Scientist: The target is a rubrerythrin diiron-binding domain-containing protein from Eubacteriaceae, with this sequence: MPYKEVFSVDLFDVALKLEKDSREFYLKQVEANDNQGLKKIFQKLADDEQKHYEYVQNLKKDYKGFEDSDVLKESKNIFTQLLEEGVRFQEDKESVKAYEMAQKLEKESMEYYQKMQEDFEDENAIALLKKLENEEKQHYLVLQDLIHFMRKPDEWVEDAEFNHLEDY

The starting minibinder is: SREEAEEEVSRAFRRLIRALIRFRNGEIDPEDAERILRSILREAERIKRRYGGDEMDDSTRERLNFLIKLLRRALSKLEELMQ

A model of the two together, with the target as the first chain:
């Protein structure tokens, strides 16, 4: 029996767990925050994680025949987008610990998808895994911007041009 | 501390990931994989005993429980393979 088949399901179950954990965390943040901007950010992140869960679930079912016909489009950092639209955020240092935990989860997911790319030969599977890695990196950067703002809002405003996160 | 518990759970999780990938790639045989996974399971159960009460938050505890469940499932698959 090929070793490849013995744990294939288990590798995808790890990925599914990571996506589920991140989504549940973001939904808790939607409920925990009264600020409509923060609710929008965390709802967006939760929706993204649900989409990632579905992609991984599909890959698990038929990874040799899987084809991603849609390239995920580049998207703006949701936090920067809301700032450009004039949304204001209030400092909340007590929430920083939760955002740091979420950032750890995103880093673990990003690194996991990076490692999974090394174990596949199917170009479509590698492309999907690379896309998932990049999406988790964007979530990591959104959280980084939020943490920075919540700790030092004056410093964030001063460095806004340097921290402008667009599709490059 | 909660940070220590989280770090130990994450380390055990990474050990599991590495073992599964190495076995999939043929780098270790079923007997070696079983030995490694049992070592990780013992580590995971020790973490569960060491960090009780408020020393482990709910998300870390759920992740640890998932790790243990997946380790037991993986060991069962190896036992069937070696019969």
């Amino acid at each position: 029996m090929p070793y490849k088949e013995v744990f294939s399901v288990d590798l995808f179950d790890v990925a599914l767990k990571l996506e589920k954990d991140s989504r549940e965390f973001y939904l808790k943040q939607v409920e925990a925050n009264d600020n409509q901007g923060l609710k929008k950010i965390f709802q967006k992140l939760a929706d993204d994680e649900q989409k990632h869960y579905e992609y991984v679930q599909n890959l698990k079912k038929d990874y040799k025949g899987f084809e991603d016909s849609d390239v995920l489009k580049e998207s703006k950092n949701i936090f920067t987008q809301l700032l450009e639209e004039g949304v204001r955020f209030q400092e909340d240092k007590e929430s920083v610990k939760a955002y740091e935990m979420a950032q750890k989860l995103e880093k673990e997911s990003m690194e996991y998808y990076q490692k999974m790319q090394e174990d596949f030969e199917d170009e479509n599977a590698i492309a999907l895994l690379k896309k998932l890695e990049n999406e988790e990196k964007q979530h990591y950067l959104v959280l980084q911007d939020l943490i920075h703002f919540m700790r030092k809002p004056d410093e964030w405003v001063e460095d806004a041009e340097f921290n402008h996160l667009e599709d490059y | 501390s909660r940070e220590e518990a989280e770090e130990e759970v994450s380390r055990a999780f990474r050990r599991l990931i590495r073992a599964l990938i190495r076995f999939r790639n043929g780098e270790i045989d079923p007997e070696d994989a079983e030995r490694i996974l049992r070592s990780i399971l013992r580590e995971a159960e020790r973490i569960k005993r060491r960090y009780g009460g408020d020393e482990m938050d709910d998300s870390t505890r759920e992740r640890l429980n998932f790790l243990i469940k997946l380790l037991r499932r993986a060991l069962s698959k190896l036992e069937e393979l070696m019969q």

Colleague: All structures and effects here are computed rather than measured, with each outcome resting on how a prediction model rates the interface.

Scientist: The first step is L70R, in the binder's third helix, where leucine rests against target D10. What happens?

Colleague: It scores below the starting design, which remains the incumbent. The model cannot place the mutant reliably. Although arginine could pair with an aspartate, a compact nonpolar side chain may fit this spot better.

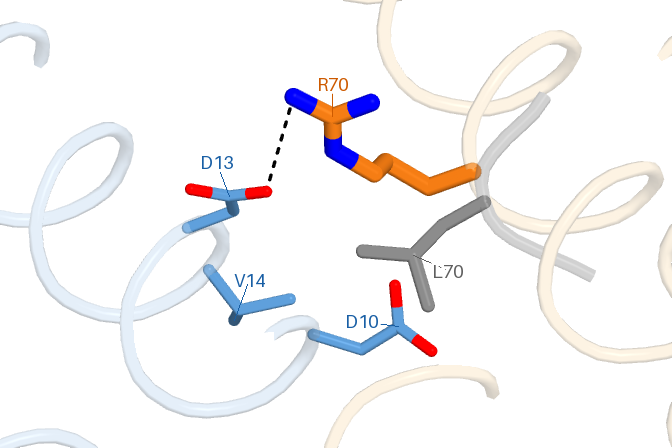
Binder mutation L70R near target D10, D13 and V14, with the old side chain gray, the new one orange and target residues blue. Throughout, dashed lines are the polar contacts of just the one model drawn; the text follows the consensus of the predictions, so the two can differ.

Scientist: And S10M, in the first helix? The serine only grazes target E108.

Colleague: That is predicted to improve binding, so it becomes the incumbent. Methionine reaches target M101, and binder I21 gains contact with target K115. The longer, flexible side chain probably covers nonpolar surface that serine cannot reach.

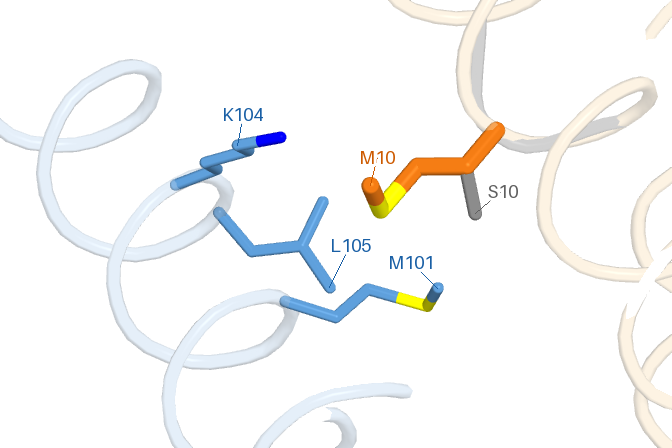
S10M beside target M101, K104 and L105, with the old binder overlaid on the new pose.

Scientist: Next come F23Y and S59N together. Binder F23 lies against Y3, V6 and F7 in the target's N-terminal loop, while S59 brushes target K28.

Colleague: The pair scores far below the incumbent and gives no dependable pose. Burying a tyrosine hydroxyl against that loop could be costly, but the two mutations' effects cannot be separated.

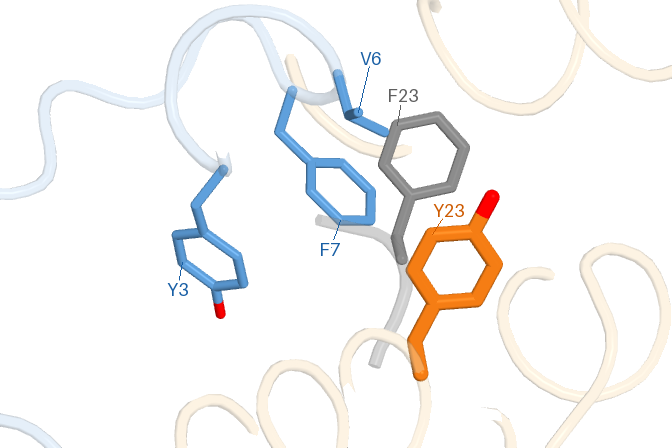
F23Y with target Y3, V6 and F7.

Scientist: What about F13Y? That first-helix ring sits on target V14 and L18.

Colleague: It is predicted to destabilize the complex. Tyrosine gives up both contacts and just skims target K17, although binder R63 settles against target D21. The aliphatic patch seems to prefer a ring with no polar tip.

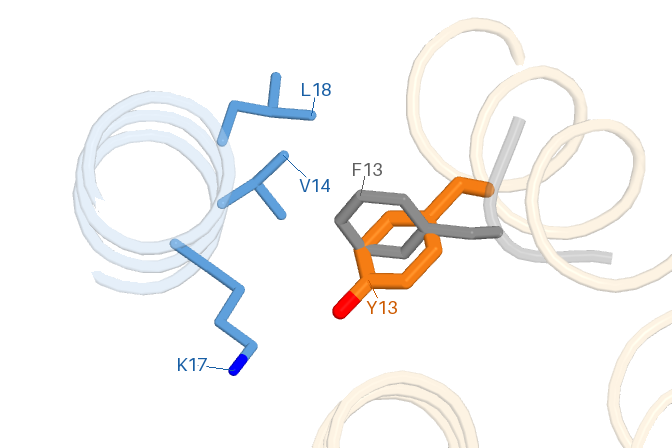
F13Y with target V14, K17 and L18.

Scientist: Back at binder F23, against target Y3, V6 and F7, how does F23W fare alone?

Colleague: Binding is predicted to be severely impaired, and the binder's placement becomes uncertain. Tryptophan is still aromatic but larger, with a polar NH, so I infer that the site is selective for phenylalanine's shape and nonpolar character.

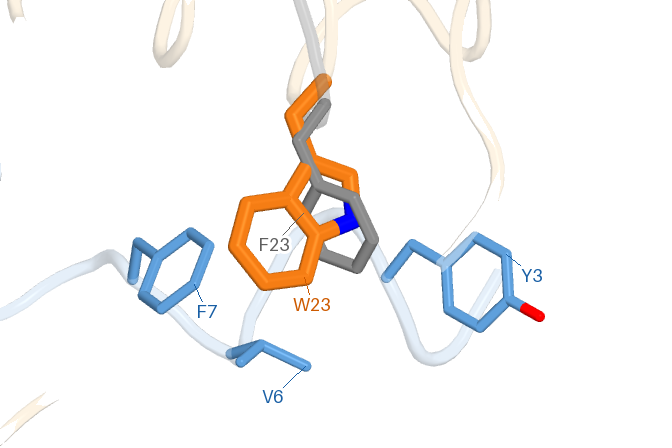
F23W overlaid on the earlier design's pose, near target Y3, V6 and F7.

Scientist: E7Q removes a charge from the first helix, at a residue with no lasting target contact. Does that register?

Colleague: Yes, it scores below the incumbent. Glutamine finds no stable partner either, so the contacts do not explain the drop.

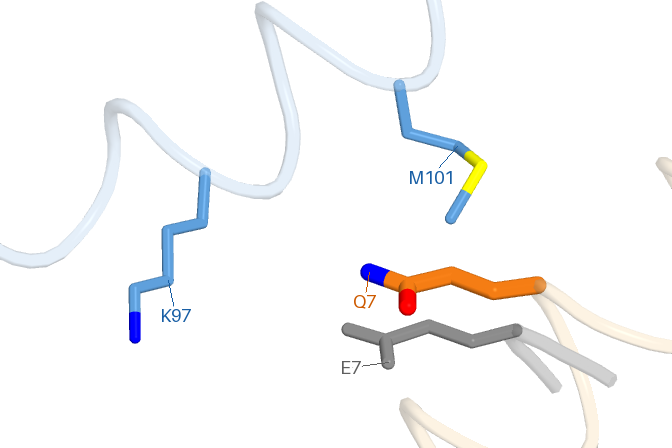
E7Q with target K97 and M101.

Scientist: Then K77Y, in the third helix. The lysine lies along target F7 and forms a salt bridge with target D10.

Colleague: This is predicted to destabilize the complex greatly, leaving no trustworthy pose. Tyrosine cannot form the salt bridge, and its long, rigid side chain may be hard to accommodate beside the target loop.

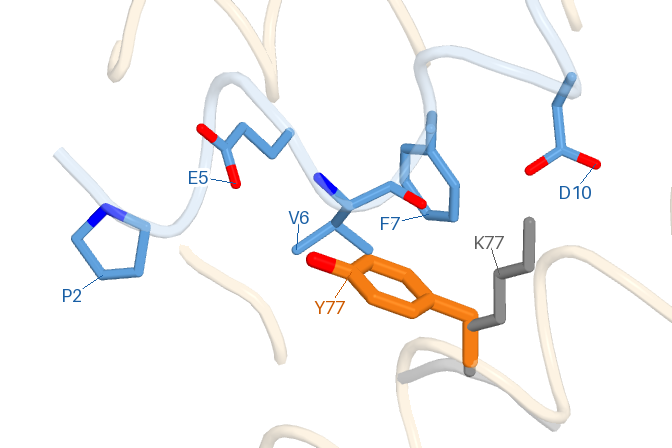
K77Y overlaid on the earlier design's pose, near target V6, F7 and D10.

Scientist: How about R24Q? This first-helix arginine touches target K4, L11 and D119. It pairs with the D119 charge but also sits near the positive charge of K4.

Colleague: It scores far below the incumbent. Glutamine hydrogen-bonds to the backbone of target K4 and F7 and contacts L11, but the link to D119 disappears, as does binder M10's contact with target M101. Arginine's reach from the loop across to D119 may matter more than those new bonds.

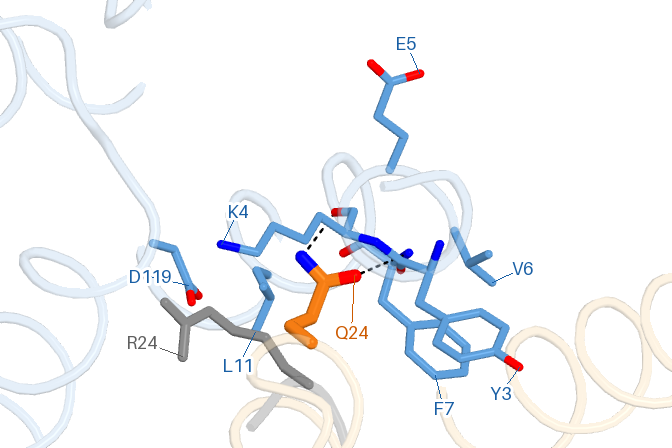
R24Q with target K4, F7, L11 and D119.

Scientist: R73K keeps the charge at a third-helix position that forms salt bridges with both target D10 and D13. What is the prediction?

Colleague: A large impairment of binding, with no reliable arrangement of the two chains. Arginine's broad guanidinium group can engage two carboxylates at once, which lysine's single amino group probably does less well.

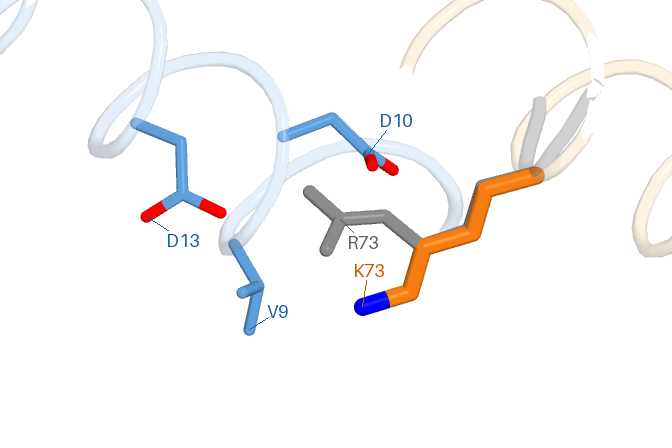
R73K overlaid on the earlier design's pose, near target V9, D10 and D13.

Scientist: On the same helix, R63 has a salt bridge to target D21 in the incumbent. What does R63A do?

Colleague: It falls far below the incumbent's score, and the model no longer settles on a pose. Alanine offers neither charge nor reach, which suggests that pairing with the target's acidic surface here helps position the binder.

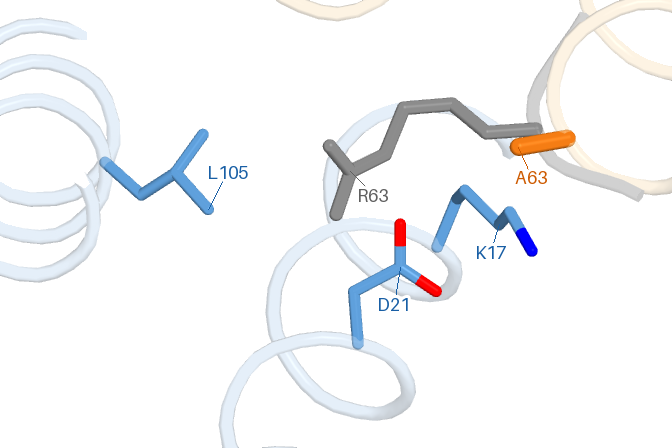
R63A overlaid on the earlier design's pose, near target K17, D21 and L105.

Scientist: Now F13W with E62S. Binder F13 covers target V14 and L18, and binder E62 sits close to the like charge of target E24.

Colleague: Together they are predicted to destabilize the complex strongly. The binder shifts, tryptophan keeps no steady hold on the target, serine only grazes target K17, and binder L70 leaves target D10. Given F13Y, I suspect the larger ring fits poorly, though this step does not isolate it.

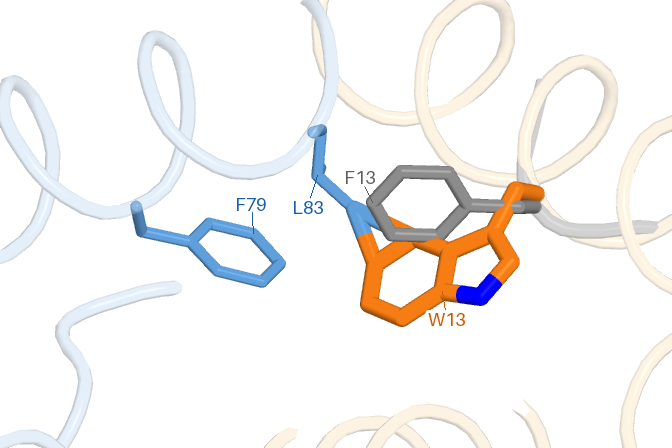
F13W with target F79 and L83, the old binder overlaid on the new pose.

Scientist: What if E3Y accompanies R63A? Binder E3, near the start of the first helix, has no regular target partner, while R63 pairs with target D21.

Colleague: That combination scores far below the incumbent, again without a credible pose. R63A alone does the same, so all I can say of the tyrosine is that it provides no rescue.

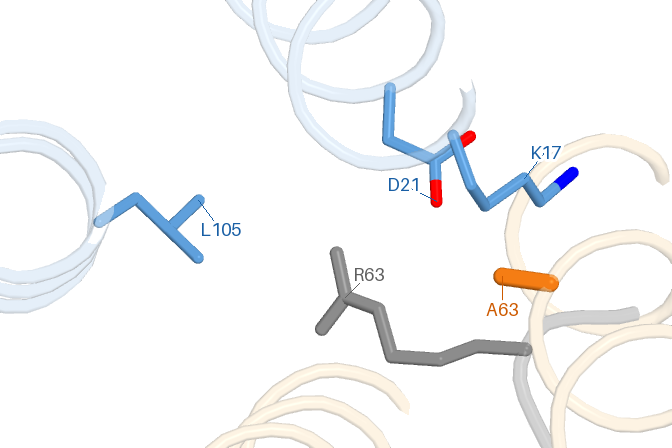
R63A with target K17, D21 and L105.

Scientist: Next is I21F, in the first helix, where isoleucine meets target Y112 and K115.

Colleague: The mutation is predicted to stabilize the complex and is carried forward. Phenylalanine keeps both contacts and adds target L11 and M116. Binder F66 also gains contact with target V14, while binder E6 loses target M101. The ring probably fills a largely hydrophobic recess more completely than isoleucine does.

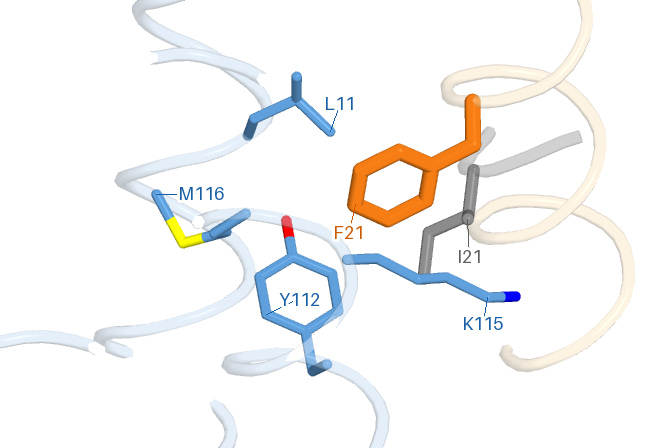
I21F among target L11, Y112, K115 and M116.

Scientist: And R14N with K77H? Binder R14 leans on target E108 and forms a salt bridge with it, while binder K77 contacts target F7 and pairs with D10.

Colleague: The score is essentially level with the incumbent, which stays. Asparagine merely brushes target E108, and histidine skims target V6 and D10. Meanwhile binder F21 reaches target D119, and binder R24 gains hydrogen bonds to target S8 and the K4 backbone. Those gains may compensate, but neither salt bridge looks indispensable. That makes tyrosine's bulk a likelier problem in K77Y than the lost charge.

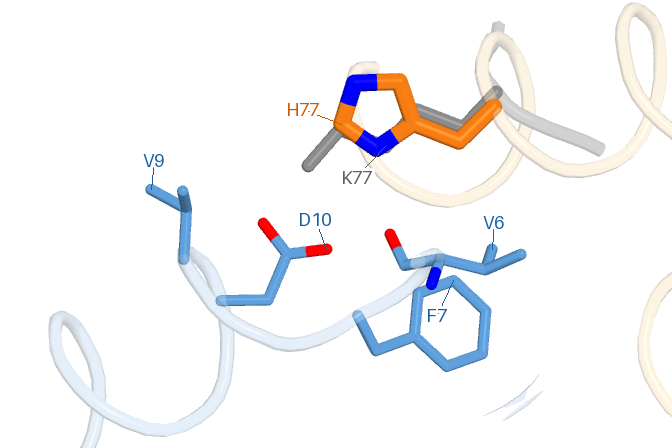
K77H with target V6, F7, V9 and D10.

Scientist: Then E27K with S59L. Binder E27 lies in a loop without a consistent target contact, and S59, in the third helix, just reaches target K28.

Colleague: This pair scores above the incumbent and replaces it. Leucine nestles against target D21 and F25, while the lysine finds no steady partner. Binder E6 regains target M101, F21 touches target D119, and R24 bonds to the target's K4 backbone, though binder R14 loses its bridge to target E108. Leucine's added packing is a plausible cause, but the charge reversal could also contribute.

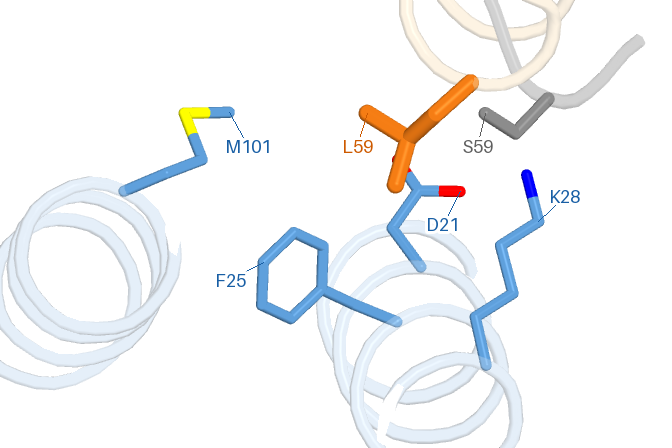
S59L with target D21, F25, K28 and M101.

Scientist: What about L20M with I47L? Binder L20 rests on target F7 and L11, and I47, in the second helix, makes no sustained contact with the target.

Colleague: Predicted binding is about unchanged, so neither is kept. Methionine retains the same partners, and the new leucine stays off the interface. Position 20 appears to tolerate another nonpolar side chain of similar size.

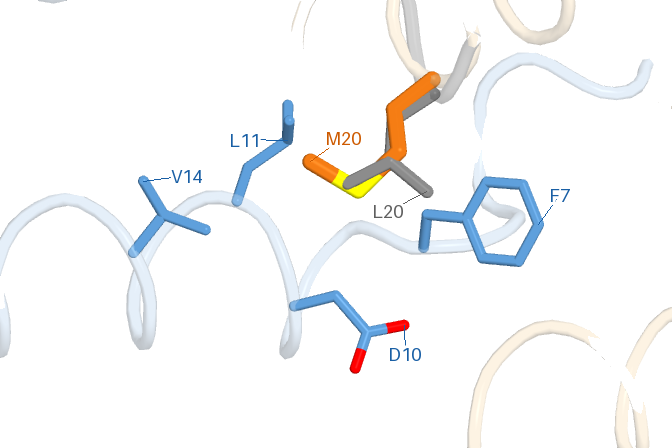
L20M with target F7, D10, L11 and V14.

Scientist: Now F23H with E62Q. Binder F23 still lies against target Y3, V6 and F7, and binder E62 near target E24.

Colleague: These are predicted to impair binding. Histidine touches target Y3 and F7 and hydrogen-bonds to the Y3 backbone, but loses V6, which binder K77 now contacts. Glutamine only lightly meets target K17 and E24. A smaller, polar ring may cover the loop less well, consistent with the other changes at position 23, although E62Q could share the cost.

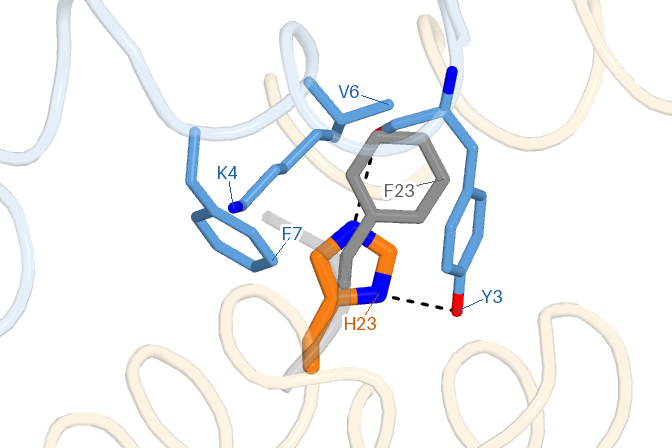
F23H with target Y3, K4, V6 and F7.

Scientist: And R24E with L59V? Binder R24 touches target L11, hydrogen-bonds to S8 and the K4 backbone, and pairs with D119. Binder L59 lies on target D21 and F25.

Colleague: They score below the incumbent. Glutamate hydrogen-bonds to the backbone of target E5, V6 and F7 but faces the like charge of D119, and the shorter valine loses steady contact. Binder R14 regains its salt bridge to target E108 as binder R63 loses its own. Either mutation could be responsible. The drop is smaller than for R24Q, albeit from a different incumbent, so charge alone probably does not explain position 24.

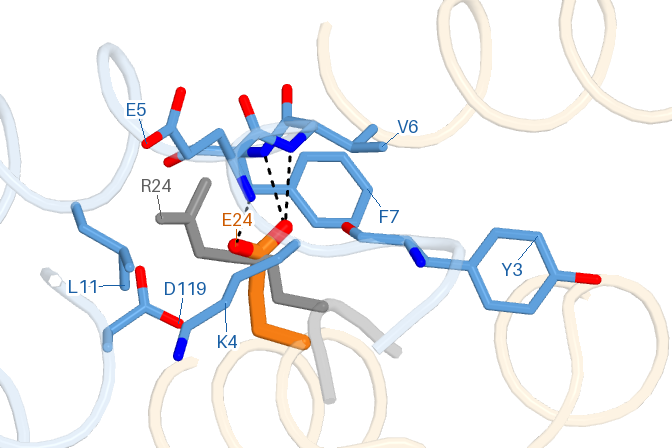
R24E with target K4, E5, V6, F7 and D119.

Scientist: Which design comes out best overall?

Colleague: The one carrying S10M, I21F, E27K and S59L. It scores far above the start and has a confidently predicted interface, although M10 no longer shows a steady target contact there. Its sequence is: SREEAEEEVMRAFRRLIRALFRFRNGKIDPEDAERILRSILREAERIKRRYGGDEMDDLTRERLNFLIKLLRRALSKLEELMQ

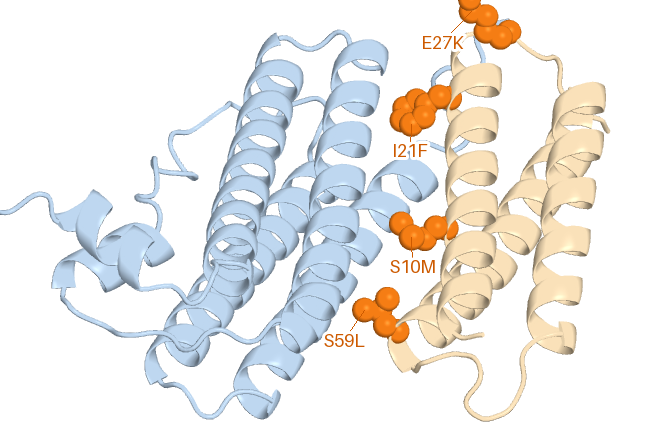
The final complex, with the target pale blue, the binder pale orange and side chains that differ from the start as orange spheres.

Scientist: So what does this target want from a binder?

Colleague: The predictions favor well-fitted nonpolar side chains on the first helix: phenylalanine at binder position 13 for target V14 and L18, at 21 for target L11, Y112, K115 and M116, and at 23 for the target's N-terminal loop. Leucine or methionine suits position 20. On the third helix they favor leucine at 70 and, less certainly, at 59 beside target F25.

They also favor three binder arginines: R24 spanning the target's loop and D119, R63 pairing with target D21 and E108, and R73 engaging target D10 and D13. The salt bridges from binder positions 14 and 77 seem more negotiable.

The changes to avoid, on these predictions, are larger or more polar rings at 13 and 23, tyrosine at 77, arginine at 70, and shortening any of those three arginines, even to lysine at 73. Removing the like-charge pairing at binder E62 shows no benefit in the combinations tried.